# Minibinder changes against an Actinomycetes polymer-forming cytoskeletal protein

Target, a polymer-forming cytoskeletal protein from an Actinomycetes bacterium (possibly one domain of it): MLLKKTPEIKGSKTITVIAEGVTVEGKINSPGITRIDGIVKGEIISDIELVIGKEGKVNATVQTKNVIVAGSFNGEMNATGEVEISSTGKFIGILTQKDALLTIVKGGLFKGESIISQSGTTPGTSSSMQTPKEKK

Starting design, a 77-residue minibinder: DYKYEERFEDGEYVLALRAPKNEEFTEEELAFLREQYAKLLEAYGGRVFVELYYYDEGDYTYAVMRIRKLPPKKPNQ

Predicted starting complex, target first:
Amino acid sequence: MLLKKTPEIKGSKTITVIAEGVTVEGKINSPGITRIDGIVKGEIISDIELVIGKEGKVNATVQTKNVIVAGSFNGEMNATGEVEISSTGKFIGILTQKDALLTIVKGGLFKGESIISQSGTTPGTSSSMQTPKEKK
Amino acid sequence: DYKYEERFEDGEYVLALRAPKNEEFTEEELAFLREQYAKLLEAYGGRVFVELYYYDEGDYTYAVMRIRKLPPKKPNQ
Repeated sequence: MLLKKTPEIKGSKTITVIAEGVTVEGKINSPGITRIDGIVKGEIISDIELVIGKEGKVNATVQTKNVIVAGSFNGEMNATGEVEISSTGKFIGILTQKDALLTIVKGGLFKGESIISQSGTTPGTSSSMQTPKEKK
Repeated sequence: DYKYEERFEDGEYVLALRAPKNEEFTEEELAFLREQYAKLLEAYGGRVFVELYYYDEGDYTYAVMRIRKLPPKKPNQ
């Protein structure tokens, strides 16, 4: 009957836009989609998708699901979904993914390390002891 | 049909695809690049250095992907 009390919150997604001419230094944490057309330094968490527009310049550590890079990215990115570098996009740094879902459109550039994460570990915070070096 | 070249020299794998300059690479060609990238990434233990860029020459554009094995990782640094 009704217990489909649904997590039907998809009628409203958070959309964050950092416009051209804006500079942000710090942390952006969005449960939805983030588009950057300005300058961002620091850390970005965007749960659904990150879009770096043609004028965007991002020097950051990023955690996201899907990403489109049409501007300039330099740093570390952990993407659990698809990564696309558009015709004007430039990615320099480290890309960690769950699956190798990287697409580069004519004109784009990727240069750096590509790593498949076994368990989506959070970079930078690991406590160790009983590390489960299990393979699955 | 499209042309490609593969070469493995000096520890570096190089794959080059070619398409006419006035045409976009198709989804099939992009999928081919992605498949080769995934195969090599798996073959090298899940960690590679990649350089992928486009190069124009004459009436063609080349998509060039260079892949090398990463050096042994450092412990927690």

The site centres on the target strand from Leu109 to Ile116, which pairs with the binder's third strand through backbone hydrogen bonds. Beside it lie target Ala100, Leu102 and Ile104 and the loop around Lys106, met by the binder's first helix and the end of the third strand. Below, residues numbered up to 77 are the binder's and all higher numbers are the target's.

Structures and binding changes alike come from a model's predictions, not from measurement. Each mutant is made from, and compared with, the working design, meaning the best one so far.

## Arg66Lys

Arg66Lys leaves predicted binding about the same, and the working design keeps Arg66. This position on the fourth strand has no lasting contact with the target as either residue, and the positive charge is preserved.

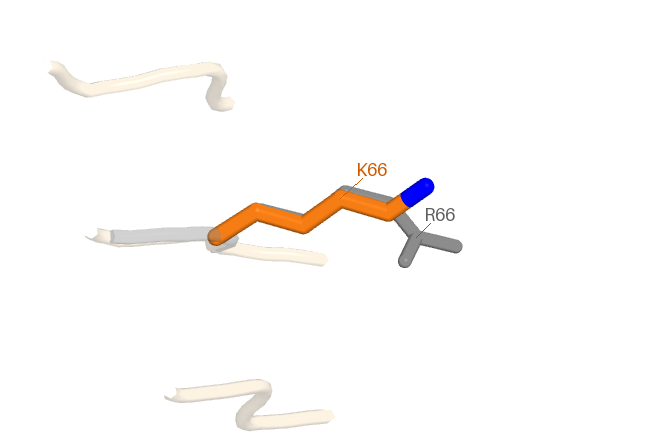
Arg66Lys, with no target residue near enough to draw; close-ups show the old side chain in gray, the new in orange and target residues in blue. In every panel, a dashed line is a polar contact in that particular model; some don't hold up in repeat predictions, and the text doesn't count them.

## Tyr53Thr

The predicted effect of Tyr53Thr is negative. Both side chains rest against target Leu109 from the pairing strand. Threonine is much smaller, so it probably covers less of the leucine than the aromatic ring does.

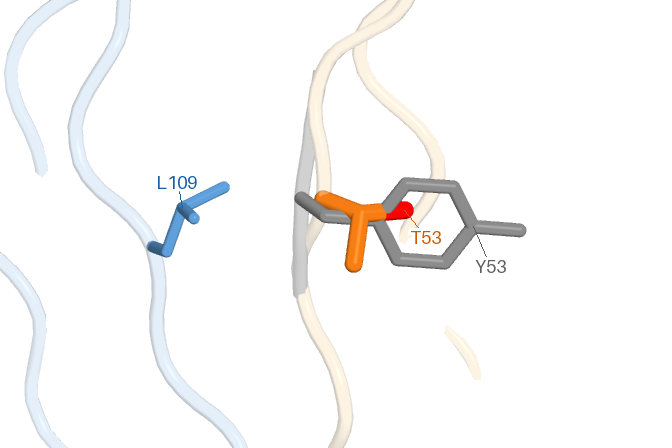
Tyr53Thr beside target Leu109.

## Arg47Asn + Leu70Val

Arg47Asn + Leu70Val is a poorer predicted binder. Position 47, at the start of the pairing strand, still meets target Ile115, and loop position 70 still meets Glu113. Shorter side chains may make thinner contacts, and the lost positive charge sat near that glutamate, but neither change is tested alone.

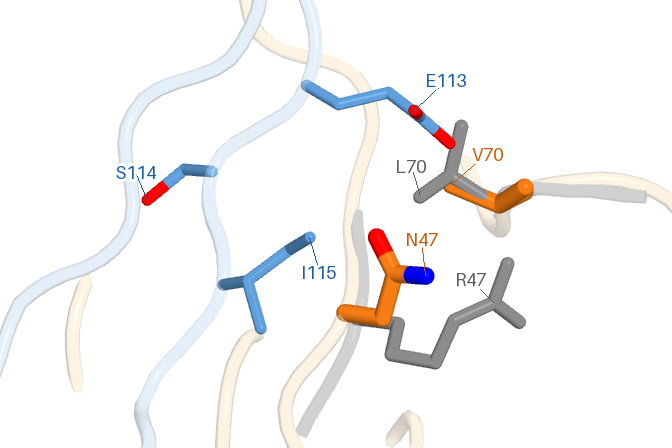
Arg47Asn + Leu70Val with target Glu113, Ser114 and Ile115.

## Tyr54Glu

Tyr54Glu has a negative predicted effect. The tyrosine lies along target Val105, Lys106 and Gly107 and hydrogen-bonds to the backbone of Ile104 and Lys106. Glutamate stays against Lys106 and Gly107 and bonds to the Gly107 backbone, but gives up Ile104 and Val105. A flexible acid seems a weak substitute for a broad ring here, even beside a lysine.

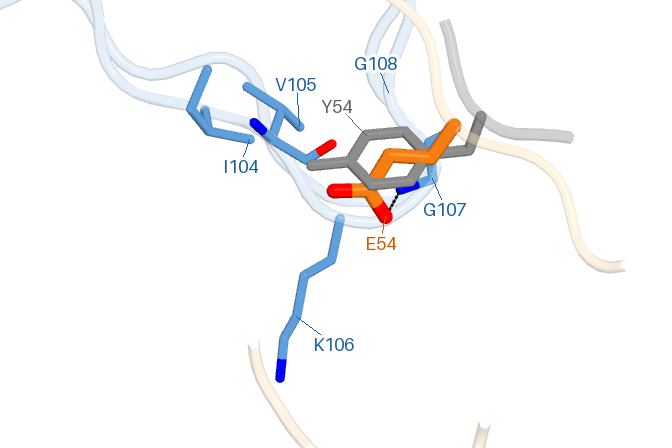
Tyr54Glu against the target stretch from Ile104 to Gly108.

## Gly46Ser

With Gly46Ser, the design becomes a poorer predicted binder. This loop residue keeps its backbone hydrogen bond to target Ile116. Its neighbour Arg47 trades contact with Ile115 for a salt bridge to Glu113, and Tyr54 gains contact with Ile104. Glycine may allow a turn into the strand that serine makes less comfortably.

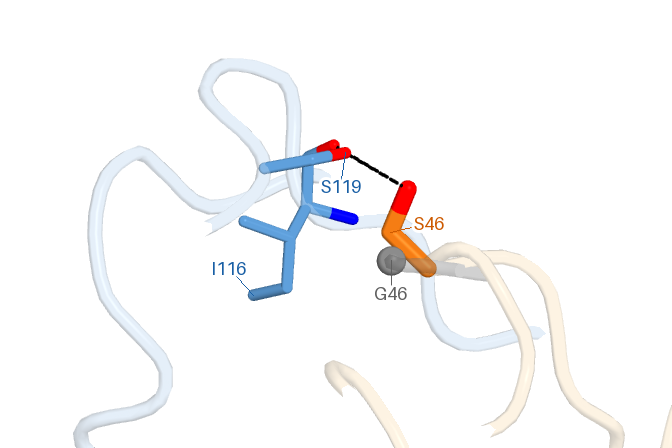
Gly46Ser near target Ile116 and Ser119.

## Leu41Asp

The predicted effect of Leu41Asp is strongly negative. Leucine reaches from the helix to target Ile116, whereas the mutant cannot be placed reliably on the target at all. The likely cause is a charge pushed into a hydrophobic contact, where it would have to shed water with little in return.

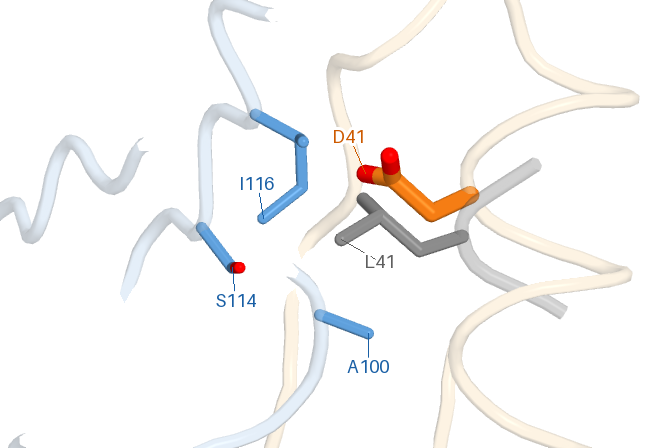
Leu41Asp with target Ala100, Ser114 and Ile116.

## Arg34Tyr

Arg34Tyr gives a poorer predicted binder. The helix arginine only grazes target Ala100, Leu102 and Thr103, while tyrosine hydrogen-bonds to the Ile104 backbone. However, binder Lys21 loses its backbone hydrogen bond to Lys106, and Tyr54 loses contact with Gly107. The new bond may come at the cost of the fit around that loop.

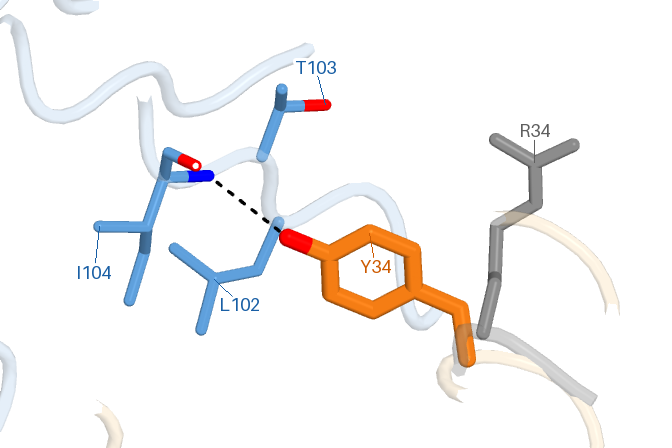
Arg34Tyr beside target Leu102, Thr103 and Ile104.

## Arg47Lys + Phe49Tyr

Predicted binding is essentially unchanged by Arg47Lys + Phe49Tyr, and neither change is kept. Lysine holds the contact with target Ile115. Tyrosine stays on Gly112 but not Lys111, and Tyr54 picks up Ile104. Both changes conserve the character of the side chain, which may be why they are tolerated.

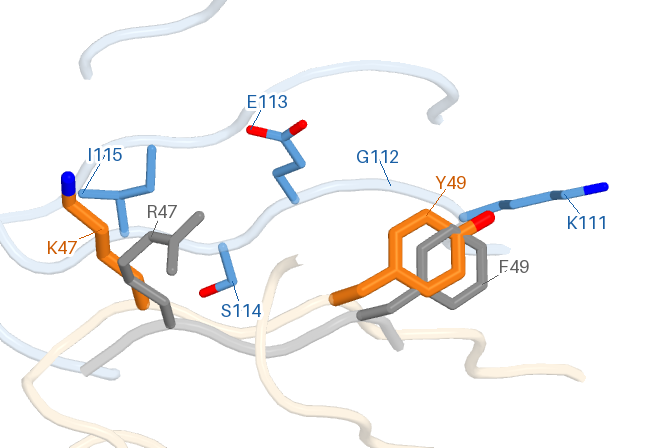
Arg47Lys + Phe49Tyr along target Lys111 to Ile115.

## Tyr37Asn

Tyr37Asn is a poorer predicted binder. From the helix, tyrosine lies against target Ala100, Leu102 and Ser114 and hydrogen-bonds to the serine. Asparagine maintains none of this. It can form hydrogen bonds, but is apparently too short to span the gap.

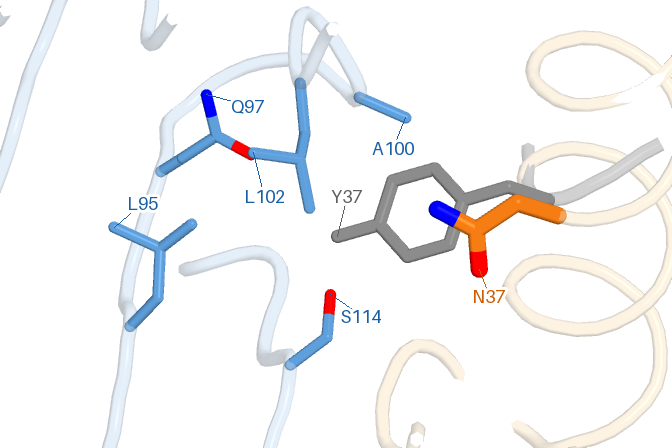
Tyr37Asn facing target Gln97, Ala100, Leu102 and Ser114.

## Ala38Asn + Tyr54Ile

For Ala38Asn + Tyr54Ile, the predicted effect is negative. Helix position 38 only brushes target Ala100 either way. Ile54 touches Ile104 and Lys106 and forms a backbone hydrogen bond with Gly107, but lacks the tyrosine's Val105 contact and its hydrogen bonds. Binder Asp56 gains a salt bridge to Lys106, while Lys21 loses its bond there. Losing the ring is a plausible cause, though Asn38 may contribute.

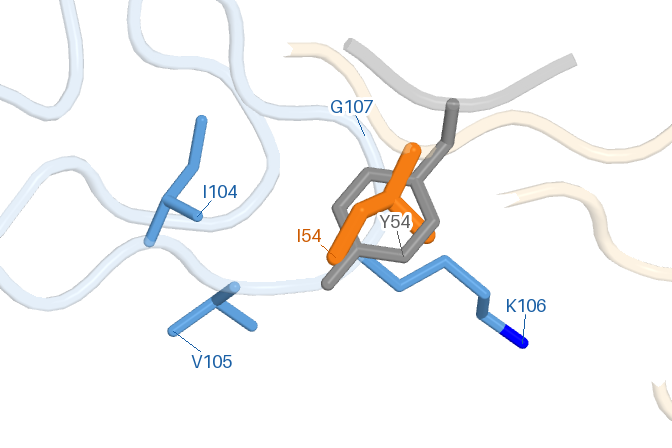
Tyr54Ile with target Ile104 to Gly107.

## Leu41Phe + Tyr53Arg

Leu41Phe + Tyr53Arg is a much poorer predicted binder. The original residues meet target Ile116 and Leu109, and the mutant has no dependable binding position from which to read new contacts. Phenylalanine may crowd the helix interface, and arginine may suit Leu109 badly, but their effects cannot be separated.

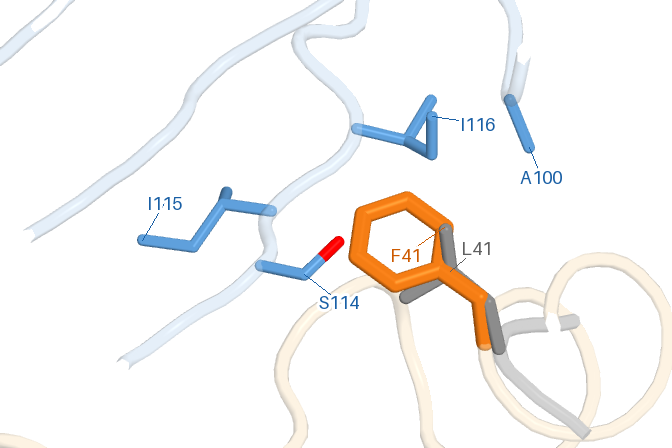
Leu41Phe near target Ala100 and Ser114 to Ile116, with the mutant laid onto the earlier design's pose.

## Phe49Ser + Val50Gln

The predicted effect is negative for Phe49Ser + Val50Gln, in the middle of the pairing strand. Phenylalanine lies against target Lys111 and Gly112, whereas serine only skims Gly112 and Glu113. Gln50 retains valine's Phe110 contact and backbone hydrogen bond with Gly112. A polar amide beside Phe110 may be unfavorable, though this pair does not isolate it.

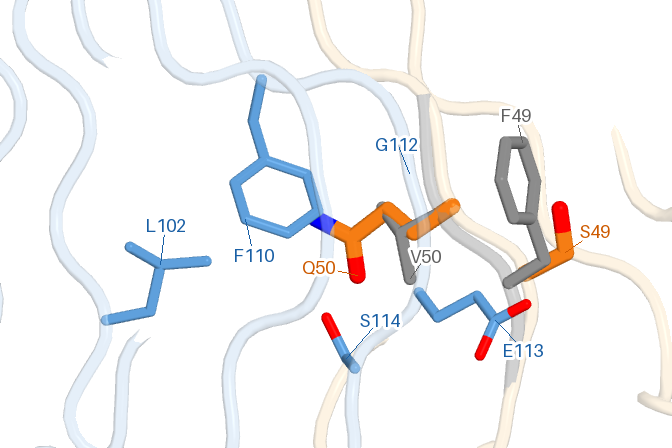
Phe49Ser + Val50Gln with target Leu102, Phe110 and Gly112 to Ser114.

## Tyr37Arg

Tyr37Arg is a better predicted binder and becomes the working design. Arginine keeps the contacts with target Ala100 and Leu102 and the hydrogen bond to Ser114, and adds hydrogen bonds to Gln97 and the Ala100 backbone. Binder Arg34 also settles against Leu102, and Tyr54 against Ile104. Reach probably matters: unlike asparagine, arginine can lay a long stem over nonpolar surface and still bring its tip to polar partners.

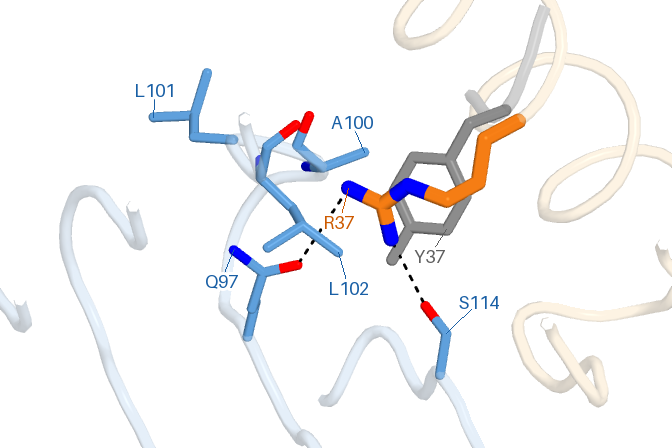
Tyr37Arg among target Gln97, Ala100, Leu102 and Ser114.

## Phe49Tyr

On its own, Phe49Tyr has a neutral predicted effect and is not carried forward. The ring again stays on target Gly112 and leaves Lys111, which suggests that the Lys111 contact contributes little.

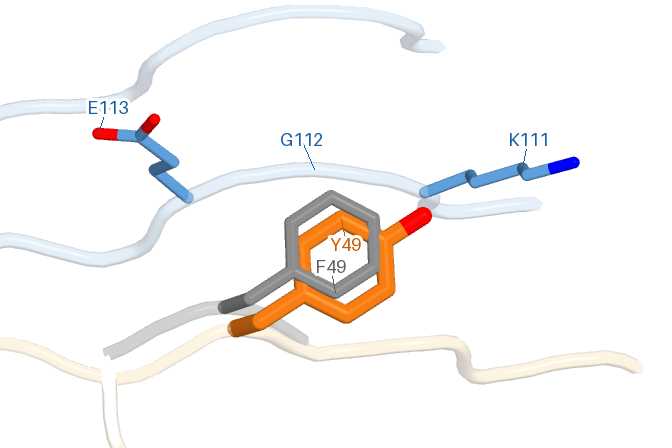
Phe49Tyr beside target Lys111, Gly112 and Glu113.

## Glu6Tyr

Glu6Tyr makes a poorer predicted binder. Neither residue at this first-strand position holds a contact with the target. The binder's modelled placement shifts, but the contacts do not show why.

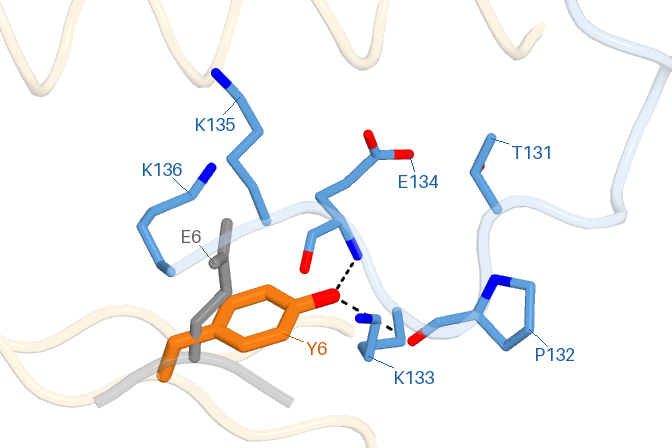
Glu6Tyr with the target's tail, Thr131 to Lys136.

## Ala38Tyr

Ala38Tyr has a negative predicted effect. Despite its size, tyrosine makes no more than alanine's glancing contact with target Ala100. One helical turn away, Arg34 loses its Leu102 contact and a hydrogen bond to Thr103, so the extra bulk may disturb how the helix sits.

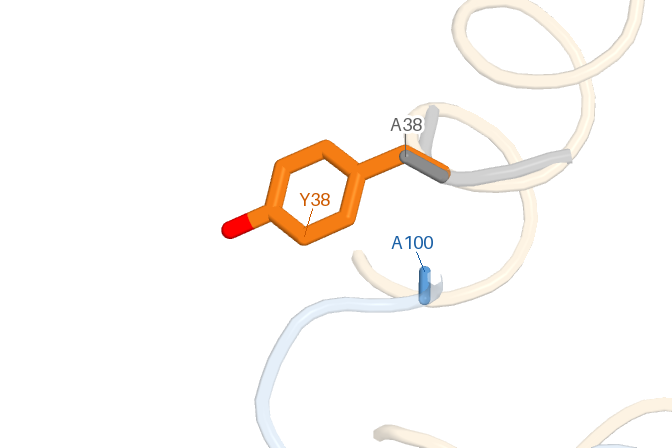
Ala38Tyr next to target Ala100.

## Leu52Ile + Tyr54Phe

The predicted effect of Leu52Ile + Tyr54Phe is positive, and both changes join Arg37 in the working design. Ile52 keeps leucine's contact with target Ile104 and its backbone hydrogen bond with Phe110. Phe54 gives up the hydrogen bond to the Ile104 backbone, but still covers Ile104 to Gly107 and now reaches Gly108. Arg37 no longer rests on Ala100.

The ring at 54 thus seems to matter more than its hydroxyl, and the β-branched isoleucine may favor the strand shape. Neither change can be credited alone.

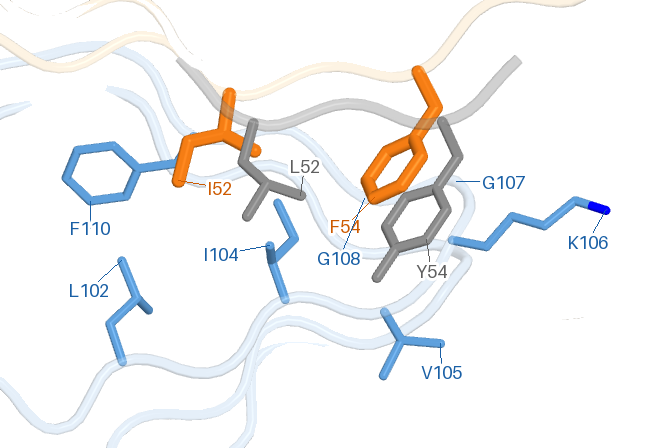
Leu52Ile + Tyr54Phe with target Leu102, Ile104 to Gly108 and Phe110.

## Glu42Lys + Ala63Gln

Glu42Lys + Ala63Gln yields a poorer predicted binder. Glu42, on the helix, touches Thr125 in the target's tail, and lysine loses that contact. Position 63, on the fourth strand, does not engage the target before or after. The charge reversal could be responsible, as could an effect of glutamine on the binder's own fold.

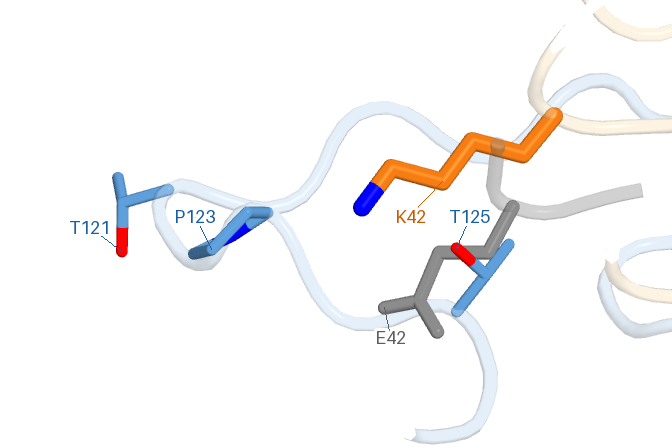
Glu42Lys near target Thr121, Pro123 and Thr125.

## Phe49Ala + Val50Ala

Phe49Ala + Val50Ala is about as good a predicted binder as the working design, which stays as it is. Ala49 only grazes target Gly112 and Glu113, while Ala50 preserves the Phe110 contact and the backbone bond with Gly112. Binder Glu23 loses a backbone hydrogen bond to Lys106. Backbone pairing seems to do most of the work here, so the earlier loss with serine and glutamine more likely reflects their polarity or glutamine's length than the missing ring.

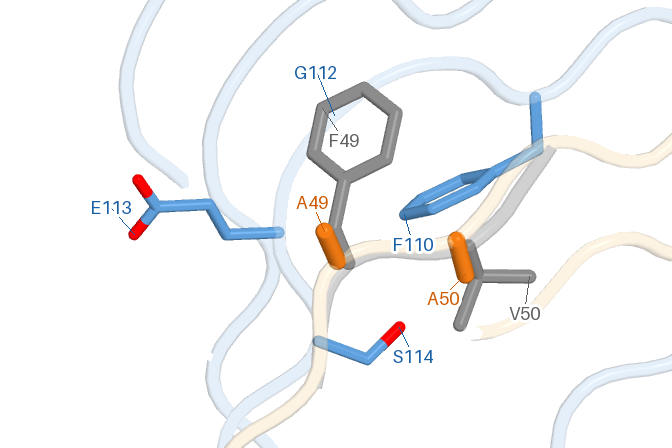
Phe49Ala + Val50Ala with target Phe110 and Gly112 to Ser114.

## Final design

The best design carries Tyr37Arg + Leu52Ile + Tyr54Phe. It is a far better predicted binder than the starting design, and its interface is modelled with confidence.

Final sequence: DYKYEERFEDGEYVLALRAPKNEEFTEEELAFLREQRAKLLEAYGGRVFVEIYFYDEGDYTYAVMRIRKLPPKKPNQ

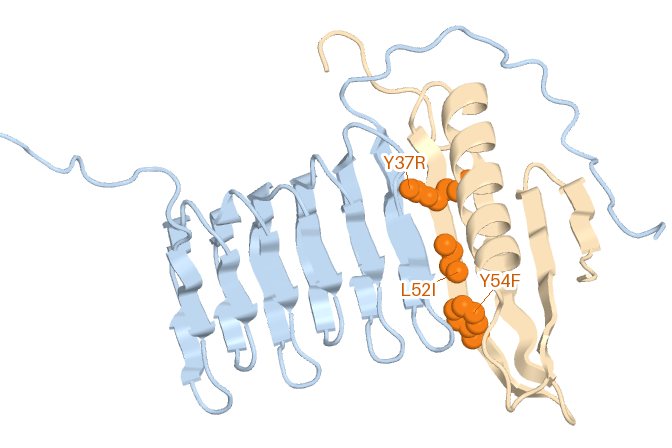
The final complex, with the target in pale blue, the binder in pale orange and side chains that differ from the start as orange spheres.

## What this target wants from a binder

The predictions favor a binder strand that pairs with the target's, with backbone hydrogen bonds from positions 46, 48, 50 and 52 to Ile116, Ser114, Gly112 and Phe110. Glycine is preferred to serine at 46, and tyrosine to threonine at 53, over Leu109. Positions 49 and 50 tolerate alanine together. Isoleucine at 52 with phenylalanine at 54 is the best combination tried against Ile104 and the Lys106 loop, which binder Lys21, Glu23, Phe25 and Thr61 also contact.

On the helix, they favor leucine at 41 against Ile116 and a long hydrogen-bond donor at 37, where arginine reaches Gln97 and Ser114. Arginine at 34 and a small residue at 38 complete that face.

The changes predicted to hurt include an acid at 41, a short side chain at 37, tyrosine at 34 or 38, loss of the ring at 54, and the polar serine and glutamine pair at 49 and 50. A new hydrogen bond or salt bridge does not by itself improve predicted binding, since several mutants gain one while losing nearby contacts and fare worse.